# Fitting a nanobody to an acidic face of PqqD

How does a binder grip a surface where carboxylates crowd around nonpolar side chains? Covering the nonpolar groups is favorable, but stripping water from an acid is costly unless a new partner replaces it. This is the problem posed by our site on the pyrroloquinoline quinone biosynthesis protein PqqD.

Target sequence: MKSKVNFDAAYIPSEDLVCREIEGELIIVPLVAGMGDIEDELFTLNETGRAVWAKLDGKKSLKAVTEELSAEYEAPPDEIKRDVIGLAEELLKRKMIVEASKK

Starting nanobody: DVQLVESGGGLVQPGGSLRLSCAASGRTFGGNIMGWFRQAPGKEREFIGAINLSSGKTYYAVSEKGRFTISRDNSKNTLYLQMNSLRPEDTAVYYCAAPRHFLYSHGAESYGYWGQGTLVTVSS

In silico complex, binder last:
């Protein structure tokens, strides 16, 4: 029913999109129809979302990403984890990220 | 944990101006995006625009032609919508909203926190 992420897995941005950074935010432009779900508008990540996106390198797990962000931001670790998972789920649902290697 | 309260709605004559306010509290890690929507009777919620409260950068719906301006106060806890040259078709309930996560768009589906709304009536 809902897209679920594996917190111990690594994710990487889809190759079917183009990104542009403007004033610290990231504009995501899907290149294929049906990506980004039903709205088909441009999507924007704020500065914090861009920072999370930049860590999705197909090598670091979401757990590792969360640990790095916890060292960089003054916020409760459980709040950071919840938001990283939530963002990753939204991106996965819209096919903007994919799970990297499982093997 | 995010709470949003709109105010400033009311009755205004065509051609008039009105400023709406949205008090935001309980914003979380990285939660600095706020948007304005409106819903006319019998219609879907319509995106007006959004602001990044940290940078002050604003984004407006393509259909908005400069009559509305989004801003914030110095505390970054209050969002404003300045509406000028109001027309009867601007009559609607106006909502402020915040995304559940760091990703936002013009679609209401990317917003998970909503105020109760404030009614604006534009009539002679």
């Amino acid at each position: 029913m809902k897209s679920k992420v594996n917190f111990d897995a690594a994710y990487i941005p889809s190759e079917d999109l183009v990104c542009r950074e403007i004033e610290g935010e990231l504009i995501i432009v899907p290149l294929v129809a049906g990506m980004g779900d039903i709205e088909d508008e441009l999507f924007t990540l704020n500065e914090t979302g861009r920072a999370v996106w930049a860590k999705l390198d197909g090598k670091k797990s979401l757990k590792a990403v969360t640990e790095e962000l916890s060292a960089e931001y003054e916020a409760p670790p459980d709040e950071i984890k919840r938001d990283v998972i939530g963002l990753a789920e939204e991106l996965l649902k819209r096919k903007m990220i994919v799970e990297a290697s499982k093997k | 944990d995010v709470q949003l309260v709109e105010s400033g709605g009311g009755l205004v004559q065509p051609g008039g101006s009105l400023r709406l306010s949205c008090a935001a509290s309980g914003r979380t890690f990285g939660g600095n995006i706020m948007g304005w929507f409106r819903q006319a009777p019998g219609k879907e919620r319509e995106f007006i625009g959004a602001i990044n409260l940290s940078s002050g950068k604003t984004y407006y719906a393509v259909s908005e032609k400069g009559r509305f301006t989004i801003s914030r106060d110095n505390s970054k806890n209050t969002l404003y919508l300045q509406m000028n040259s109001l027309r009867p078709e601007d009559t609607a309930v106006y909502y402020c909203a915040a995304p559940r996560h760091f990703l936002y768009s013009h679609g209401a589906e990317s917003y998970g926190y909503w105020g109760q709304g404030t009614l604006v009536t534009v009539s002679s």

All structures and outcomes here come from computation, and none from experiment. Numbering is sequential along each chain, with no antibody scheme, and residues are the binder's unless assigned to the target. Each round makes substitutions in the template, the best design so far, and is judged against it.

## The flanks of the interface

Round 1. If we introduce T28R+I33Q, does predicted binding go down?

Prediction: Yes, it drops. In the template, CDR1 residues Thr28 and Ile33 rest against target Glu79 and Asn46, respectively. Arginine might seem suited to a nearby glutamate, but the variant cannot be placed reliably, so its contacts offer no explanation.

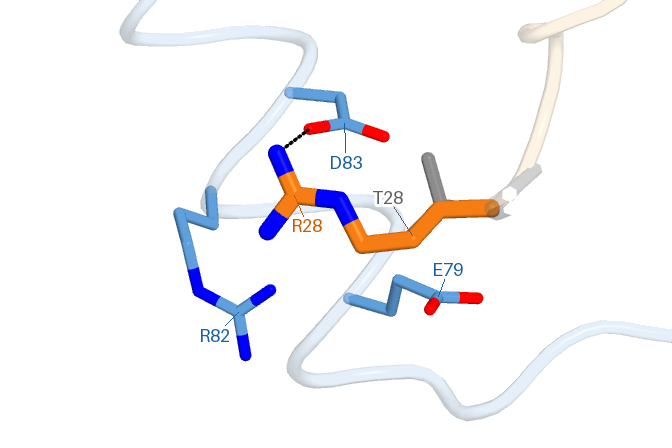
T28R near target Glu79, Arg82 and Asp83, with the old side chain gray, the new one orange and target residues blue. Only one of the repeated predictions is pictured each time, with dashes for its possible hydrogen bonds; a bond that most other predictions lack is treated as absent in the text.

Round 2. What is your best estimate: does N52S+H106Y strengthen, weaken or preserve binding?

Prediction: It weakens binding greatly, by this estimate. Asn52 hydrogen-bonds to target Glu25 and Glu47, while His106 only grazes target Glu41. A shorter serine may be unable to bridge those glutamates, though the variant's pose is uncertain and the tyrosine could also be responsible.

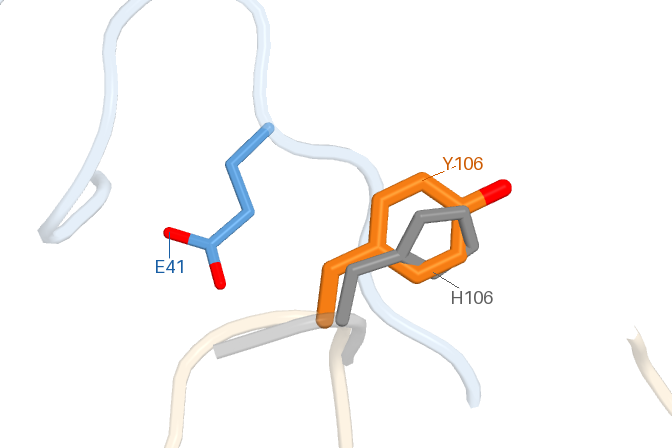
H106Y beside target Glu41.

Round 3. Is K57R+A108P a predicted gain or loss for binding?

Prediction: Seemingly a large gain, and this variant becomes the template. Lys57 in CDR2 forms a salt bridge with target Glu23. Arg57 keeps it, lies against target Ile22 and Glu23, and hydrogen-bonds to that isoleucine's backbone, as its broad guanidinium group allows. Neither alanine nor proline at 108 contacts the target steadily, but proline may stiffen CDR3. Elsewhere, His106 settles against target Ile38 and Leu103 leaves target Arg94. The credit cannot be divided between the substitutions.

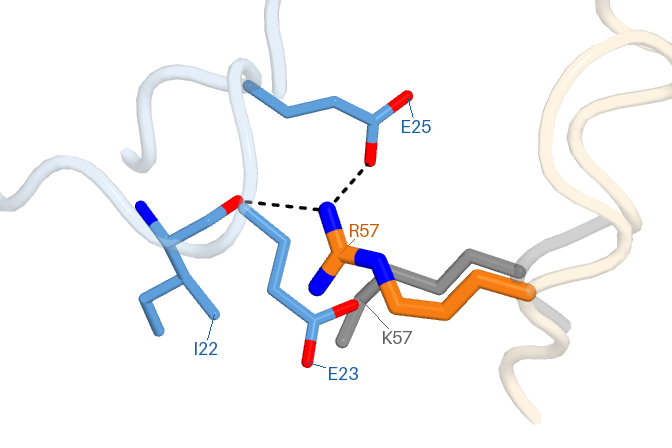
K57R with target Ile22, Glu23 and Glu25.

## The helical face and its surroundings

Round 4. Is F102R+G107K expected to enhance binding?

Prediction: No, it reduces binding sharply. Phe102 in CDR3 nestles among target Asn46, Thr48, Gly49, Asp83 and Leu87, while Gly107 brushes target Glu41. No dependable pose emerges. Burying a charge in the ring's place is plausibly costly, even on an acidic target.

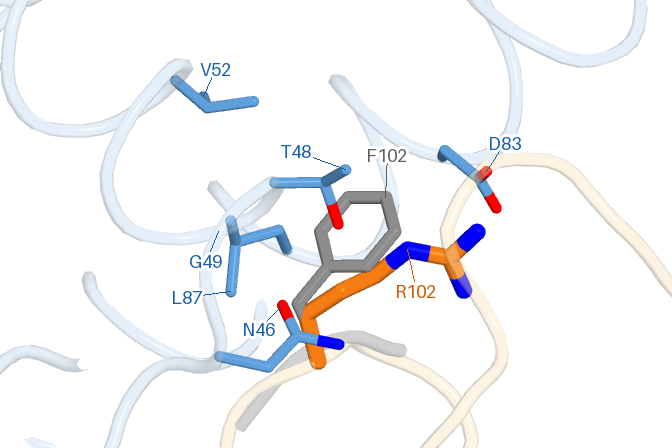
F102R among target Asn46, Thr48, Asp83 and Leu87.

Round 5. Is R57I+S105V likely to gain or lose affinity?

Prediction: Likely to lose a great deal. Isoleucine cannot reproduce the polar bonds from Arg57 to target Ile22 and Glu23. Valine lacks the hydroxyl of Ser105, which hydrogen-bonds to target Glu41 beside target Phe43. Lost polar pairing is a reasonable inference, although the new arrangement is unresolved.

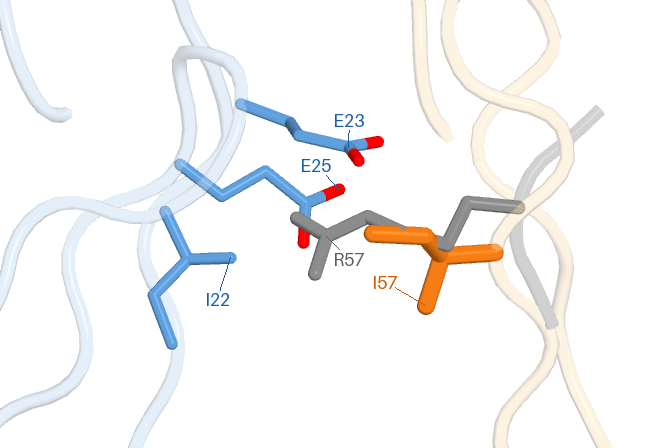
R57I near target Ile22, Glu23 and Glu25.

Round 6. If we introduce H101G+F102Y, does modelled binding fall?

Prediction: Yes, steeply. His101 leans on target Gly86 and Leu87, whereas glycine makes no lasting contact. Tyr102 keeps the backbone bond to target Asn46, occupies much the same pocket, reaches target Val52 and hydrogen-bonds to target Asp83, as the Phe29 backbone now does too. Losing histidine or burying a hydroxyl may outweigh these additions.

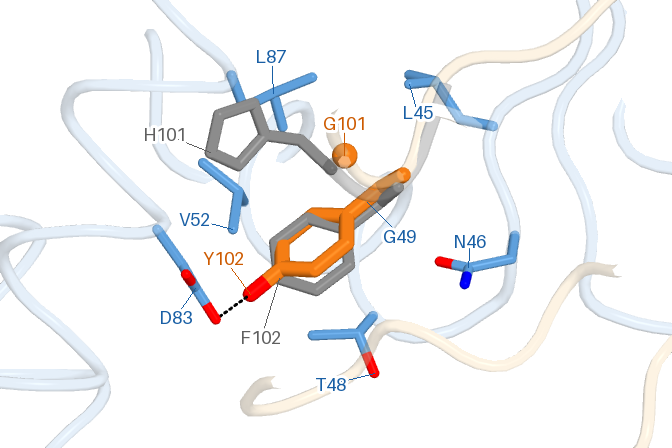
H101G+F102Y with target Asn46, Val52, Asp83 and Leu87.

Round 7. Would you estimate that F29L+S55T strengthens, weakens or preserves binding?

Prediction: It weakens binding markedly. Phe29 spans target Thr48, Tyr73, Ala75, Ile80 and Asp83, of which leucine retains only the aspartate. Position 55 skims target Glu47 either way. Asn32 also loses its bond to target Glu47, Phe102 leaves target Leu87, and His106 leaves target Ile38. An underfilled pocket at 29 may loosen the wider interface, though that substitution is not tested alone.

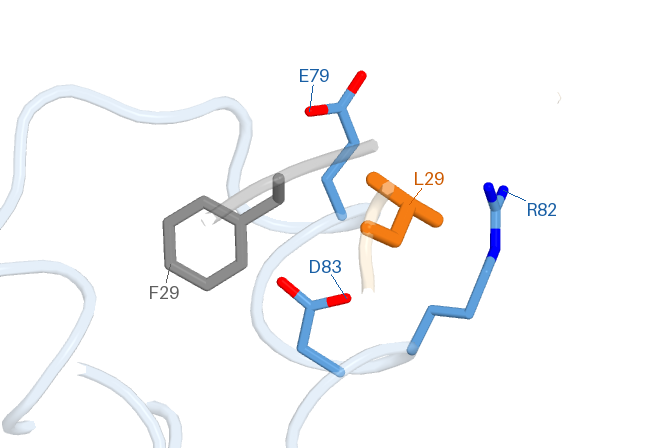
F29L near target Glu79, Arg82 and Asp83, with the old binder laid onto the new pose.

Round 8. Would you expect F29Y+Y104P to be a gain or a loss for binding?

Prediction: Seemingly a heavy loss. Tyr104 hydrogen-bonds to target Glu25 and pairs its backbone with that of target Thr44. Proline has neither a hydroxyl nor a backbone NH, and Tyr29 would bring a polar group into a largely nonpolar pocket. Either could matter, and no trustworthy structure distinguishes them.

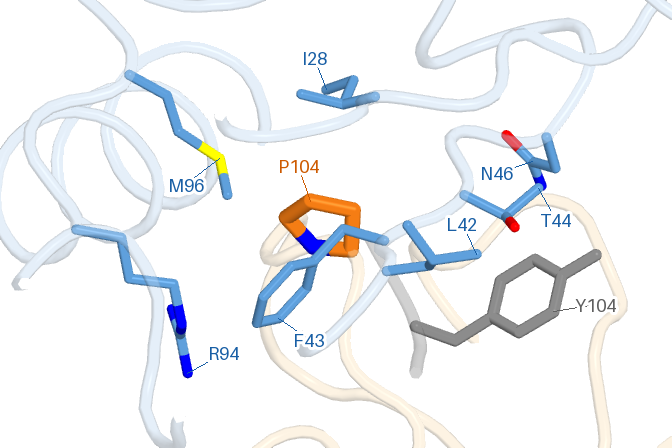
Y104P laid onto the earlier design's pose, near target Phe43, Thr44 and Asn46.

Round 9. Does G30T+F102T enhance computed binding?

Prediction: No, it reduces binding severely. The Gly30 backbone hydrogen-bonds to target Asn46, which Phe102 also contacts. Threonine may crowd the first position while underfilling the second, but the variant's placement is too uncertain to tell.

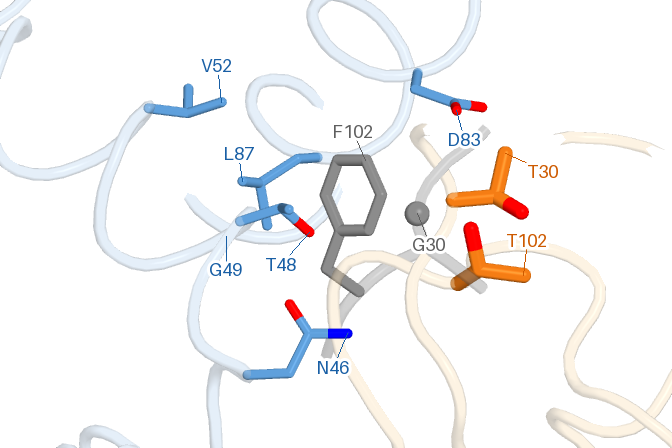
G30T+F102T with target Asn46, Thr48, Asp83 and Leu87.

## Around target Asn46 and the strands

Round 10. Is I33E+R57H likely to gain or lose affinity?

Prediction: Likely to lose substantially. Glutamate replaces a nonpolar contact with target Asn46 and may be repelled by nearby acids. Histidine, shorter than arginine and mostly neutral, is probably a poorer partner for target Glu23. No reliable pose confirms either idea.

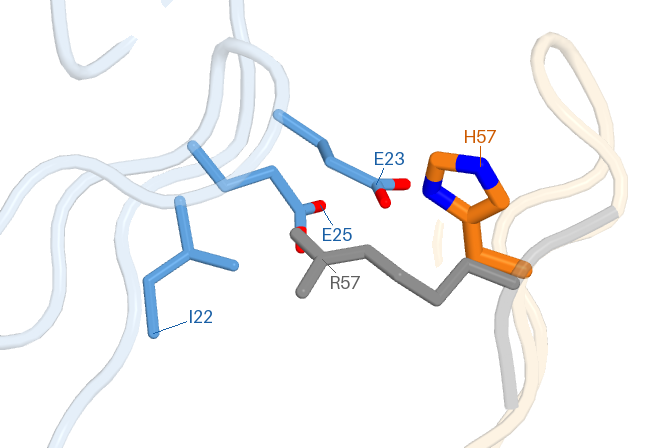
R57H laid onto the earlier design's pose, near target Ile22, Glu23 and Glu25.

Round 11. If we introduce I33N+Y104S, does predicted binding go down?

Prediction: Yes, it drops a long way. Ile33 and Tyr104 lie against target Asn46 and Thr44, respectively. Both replacements offer less nonpolar surface, and serine probably cannot reach target Glu25 as tyrosine does. The new contacts remain undetermined.

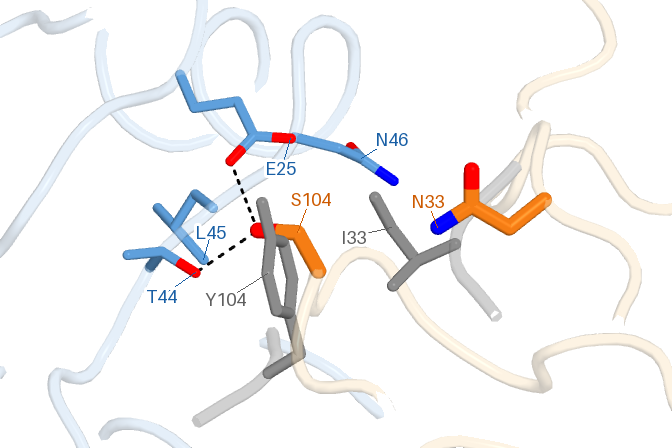
I33N+Y104S with target Glu25, Thr44, Leu45 and Asn46.

Round 12. By your estimate, does I33V+L103I strengthen, weaken or preserve binding?

Prediction: It strengthens binding, and both substitutions enter the template. Val33 only brushes target Glu25 and Asn46, easing isoleucine's contact with the latter. Ile103 stays on target Phe43 and Leu45 but trades target Leu91 for Leu87 and Glu90. The Gly30 backbone gains a bond to target Thr48, while Phe102 stops pressing against target Asn46. The loops may seat better, but the contacts single out no cause.

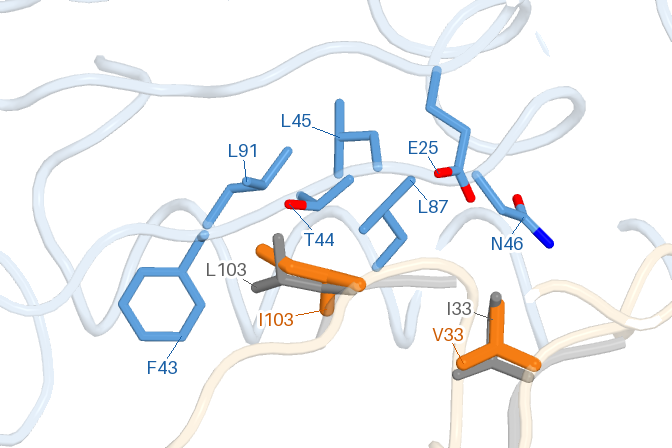
I33V+L103I with target Glu25, Phe43, Leu45, Asn46, Leu87 and Leu91.

Round 13. Is F29M+Y104Q a predicted gain or loss for binding?

Prediction: Seemingly a large loss. Flexible chains replace the Phe29 ring beside target Tyr73 and Ile80 and the Tyr104 ring against target Glu25 and Thr44. The variant finds no convincing pose. Methionine is still nonpolar and glutamine can still hydrogen-bond, which suggests that ring shape matters in at least one place.

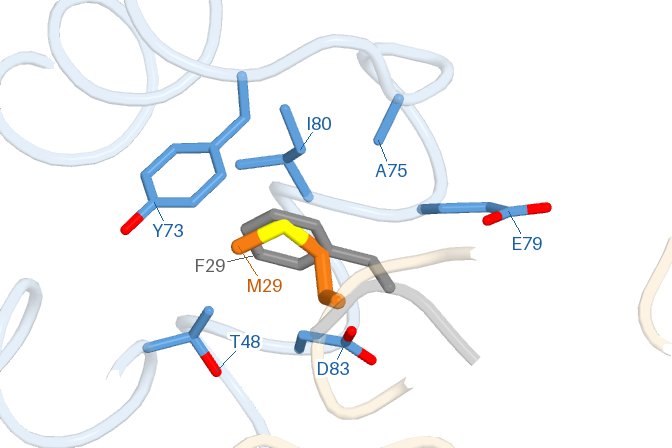
F29M among target Thr48, Tyr73, Ala75 and Ile80.

Round 14. Is F29D+N52K expected to enhance binding?

Prediction: No, it reduces binding greatly. Aspartate would put a negative charge into the Phe29 pocket beside target Asp83. Lysine complements target Glu25 and Glu47 in charge but may not fit where Asn52 bonds to them. Without a credible structure, both readings are tentative.

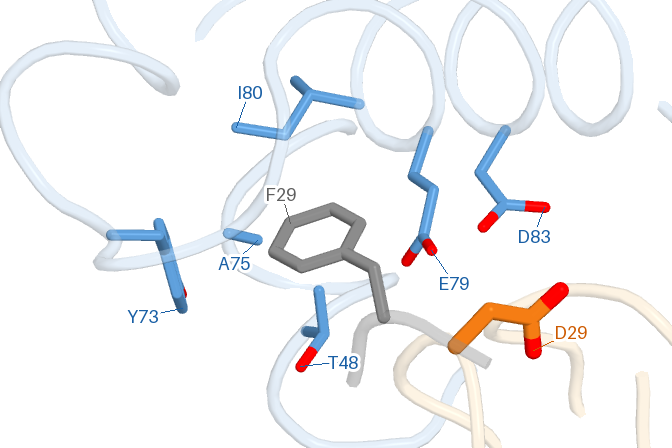
F29D laid onto the earlier design's pose, near target Tyr73, Ile80 and Asp83.

## Along CDR3

Round 15. Is I103L+H106R likely to gain or lose affinity?

Prediction: Likely to gain, and the variant becomes the template. The restored Leu103 holds target Phe43 and Leu45 and returns from target Leu87 and Glu90 to Leu91. His106 only skims target Ile38, Glu41 and Leu42, whereas Arg106 lies along target Ile38 and hydrogen-bonds to the backbone of target Glu39. Phe102 again rests on target Asn46. Arginine's reach may help, so this round does not establish that leucine beats isoleucine.

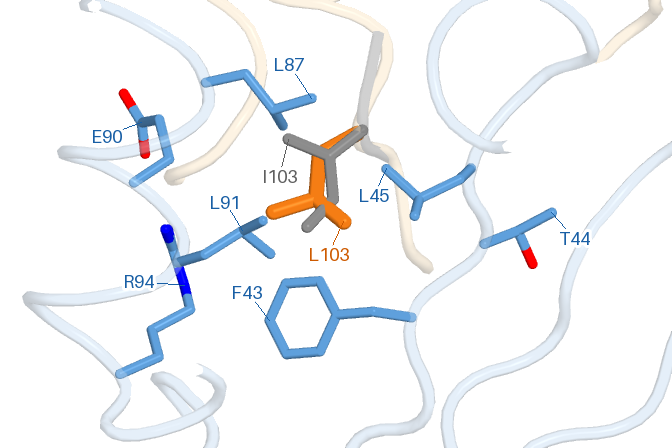
I103L with target Phe43, Leu45, Leu87, Glu90 and Leu91.

Round 16. If we introduce H101V+L103I, does modelled binding fall?

Prediction: Yes, sharply. His101 now hydrogen-bonds to target Asp83 and lies over target Gly86 and Leu87, and valine's side chain cannot supply that bond. Because Ile103 is tolerated in round 12, suspicion falls on Val101, although the template differs and the pose is unresolved.

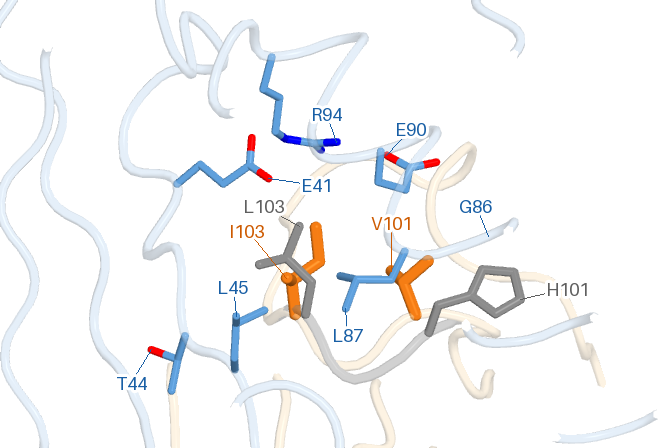
H101V+L103I near target Leu45, Gly86, Leu87 and Glu90.

Round 17. Would you estimate that N52H+F102K strengthens, weakens or preserves binding?

Prediction: It weakens binding severely, by this estimate. Histidine may disturb the bonds Asn52 makes to target Glu25 and Glu47. Lysine, like arginine earlier, would bring charge into the Phe102 pocket beside target Leu87. The complex is too uncertain to separate these effects.

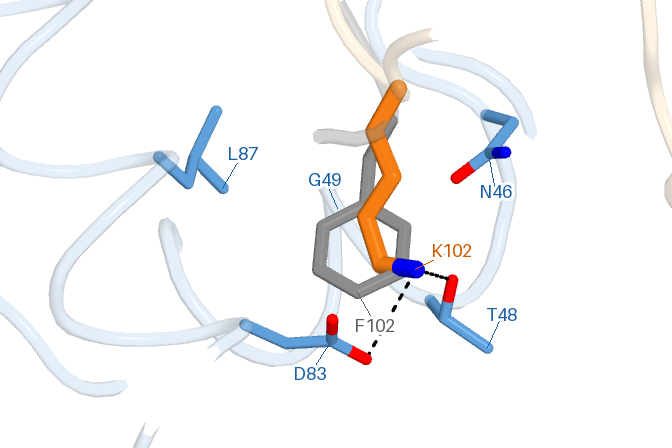
F102K among target Asn46, Thr48, Gly49, Asp83 and Leu87.

Round 18. Would you expect H101G+F102S to be a gain or a loss for binding?

Prediction: Seemingly a major loss. Gly101 has no persistent contact, and Ser102 keeps only the backbone bond to target Asn46. The Gly30 backbone swaps target Thr48 for Asp83. Backbone pairing apparently cannot make up for removing both rings from the helical face.

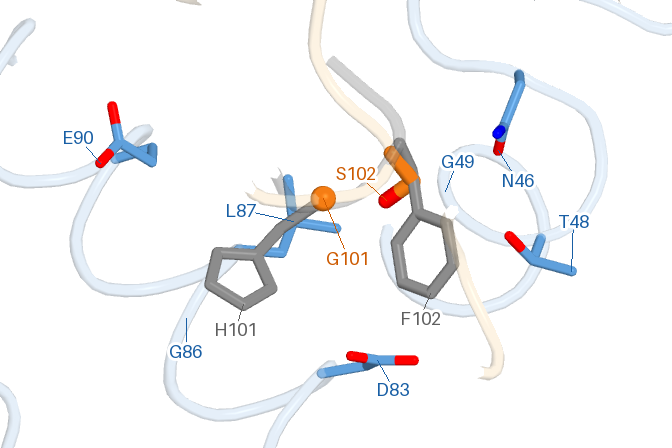
H101G+F102S with target Asn46, Thr48, Asp83, Gly86 and Leu87.

## The whole interface

The best design is the round 15 template, which carries I33V+K57R+H106R+A108P. It ranks far above the start in predicted binding, and its interface is modelled with confidence.

Final sequence: DVQLVESGGGLVQPGGSLRLSCAASGRTFGGNVMGWFRQAPGKEREFIGAINLSSGRTYYAVSEKGRFTISRDNSKNTLYLQMNSLRPEDTAVYYCAAPRHFLYSRGPESYGYWGQGTLVTVSS

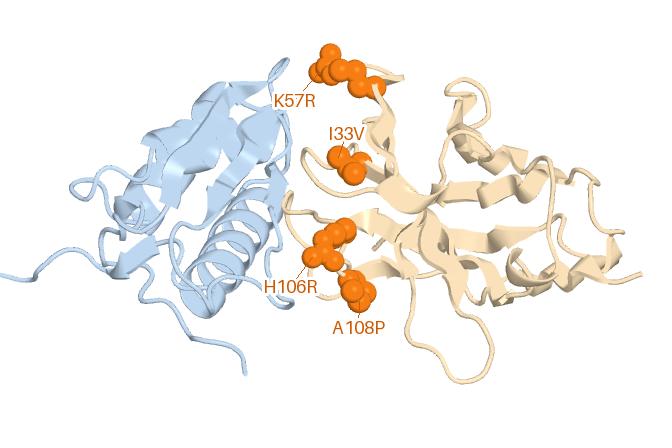
The final complex, with the target pale blue, the binder pale orange and side chains that differ from the start as orange spheres.

Because substitutions come in pairs, preferences at single positions are inferences. The predictions favor phenylalanine at 29 and 102 against the target's helices, histidine at 101 beside target Asp83, and leucine or isoleucine at 103 over target Phe43 and Leu45. They also favor tyrosine at 104, valine or isoleucine at 33, and backbones at 30, 102 and 104 free to bond with target Asn46 or Thr44.

Around that core, they favor hydrogen-bond donors: Asn32, Asn52, Tyr59 and Ser105 for the target's glutamates, and arginines at 57 and 106 that reach its backbone. Arg100 also pairs with target Glu90 in the final model. They disfavor shrinking the core rings, stripping donors from the rim, and putting polar or charged side chains at 29, 33 or 102. Even on this acidic target, positive charge appears most useful at the edge, with the pockets left to nonpolar groups.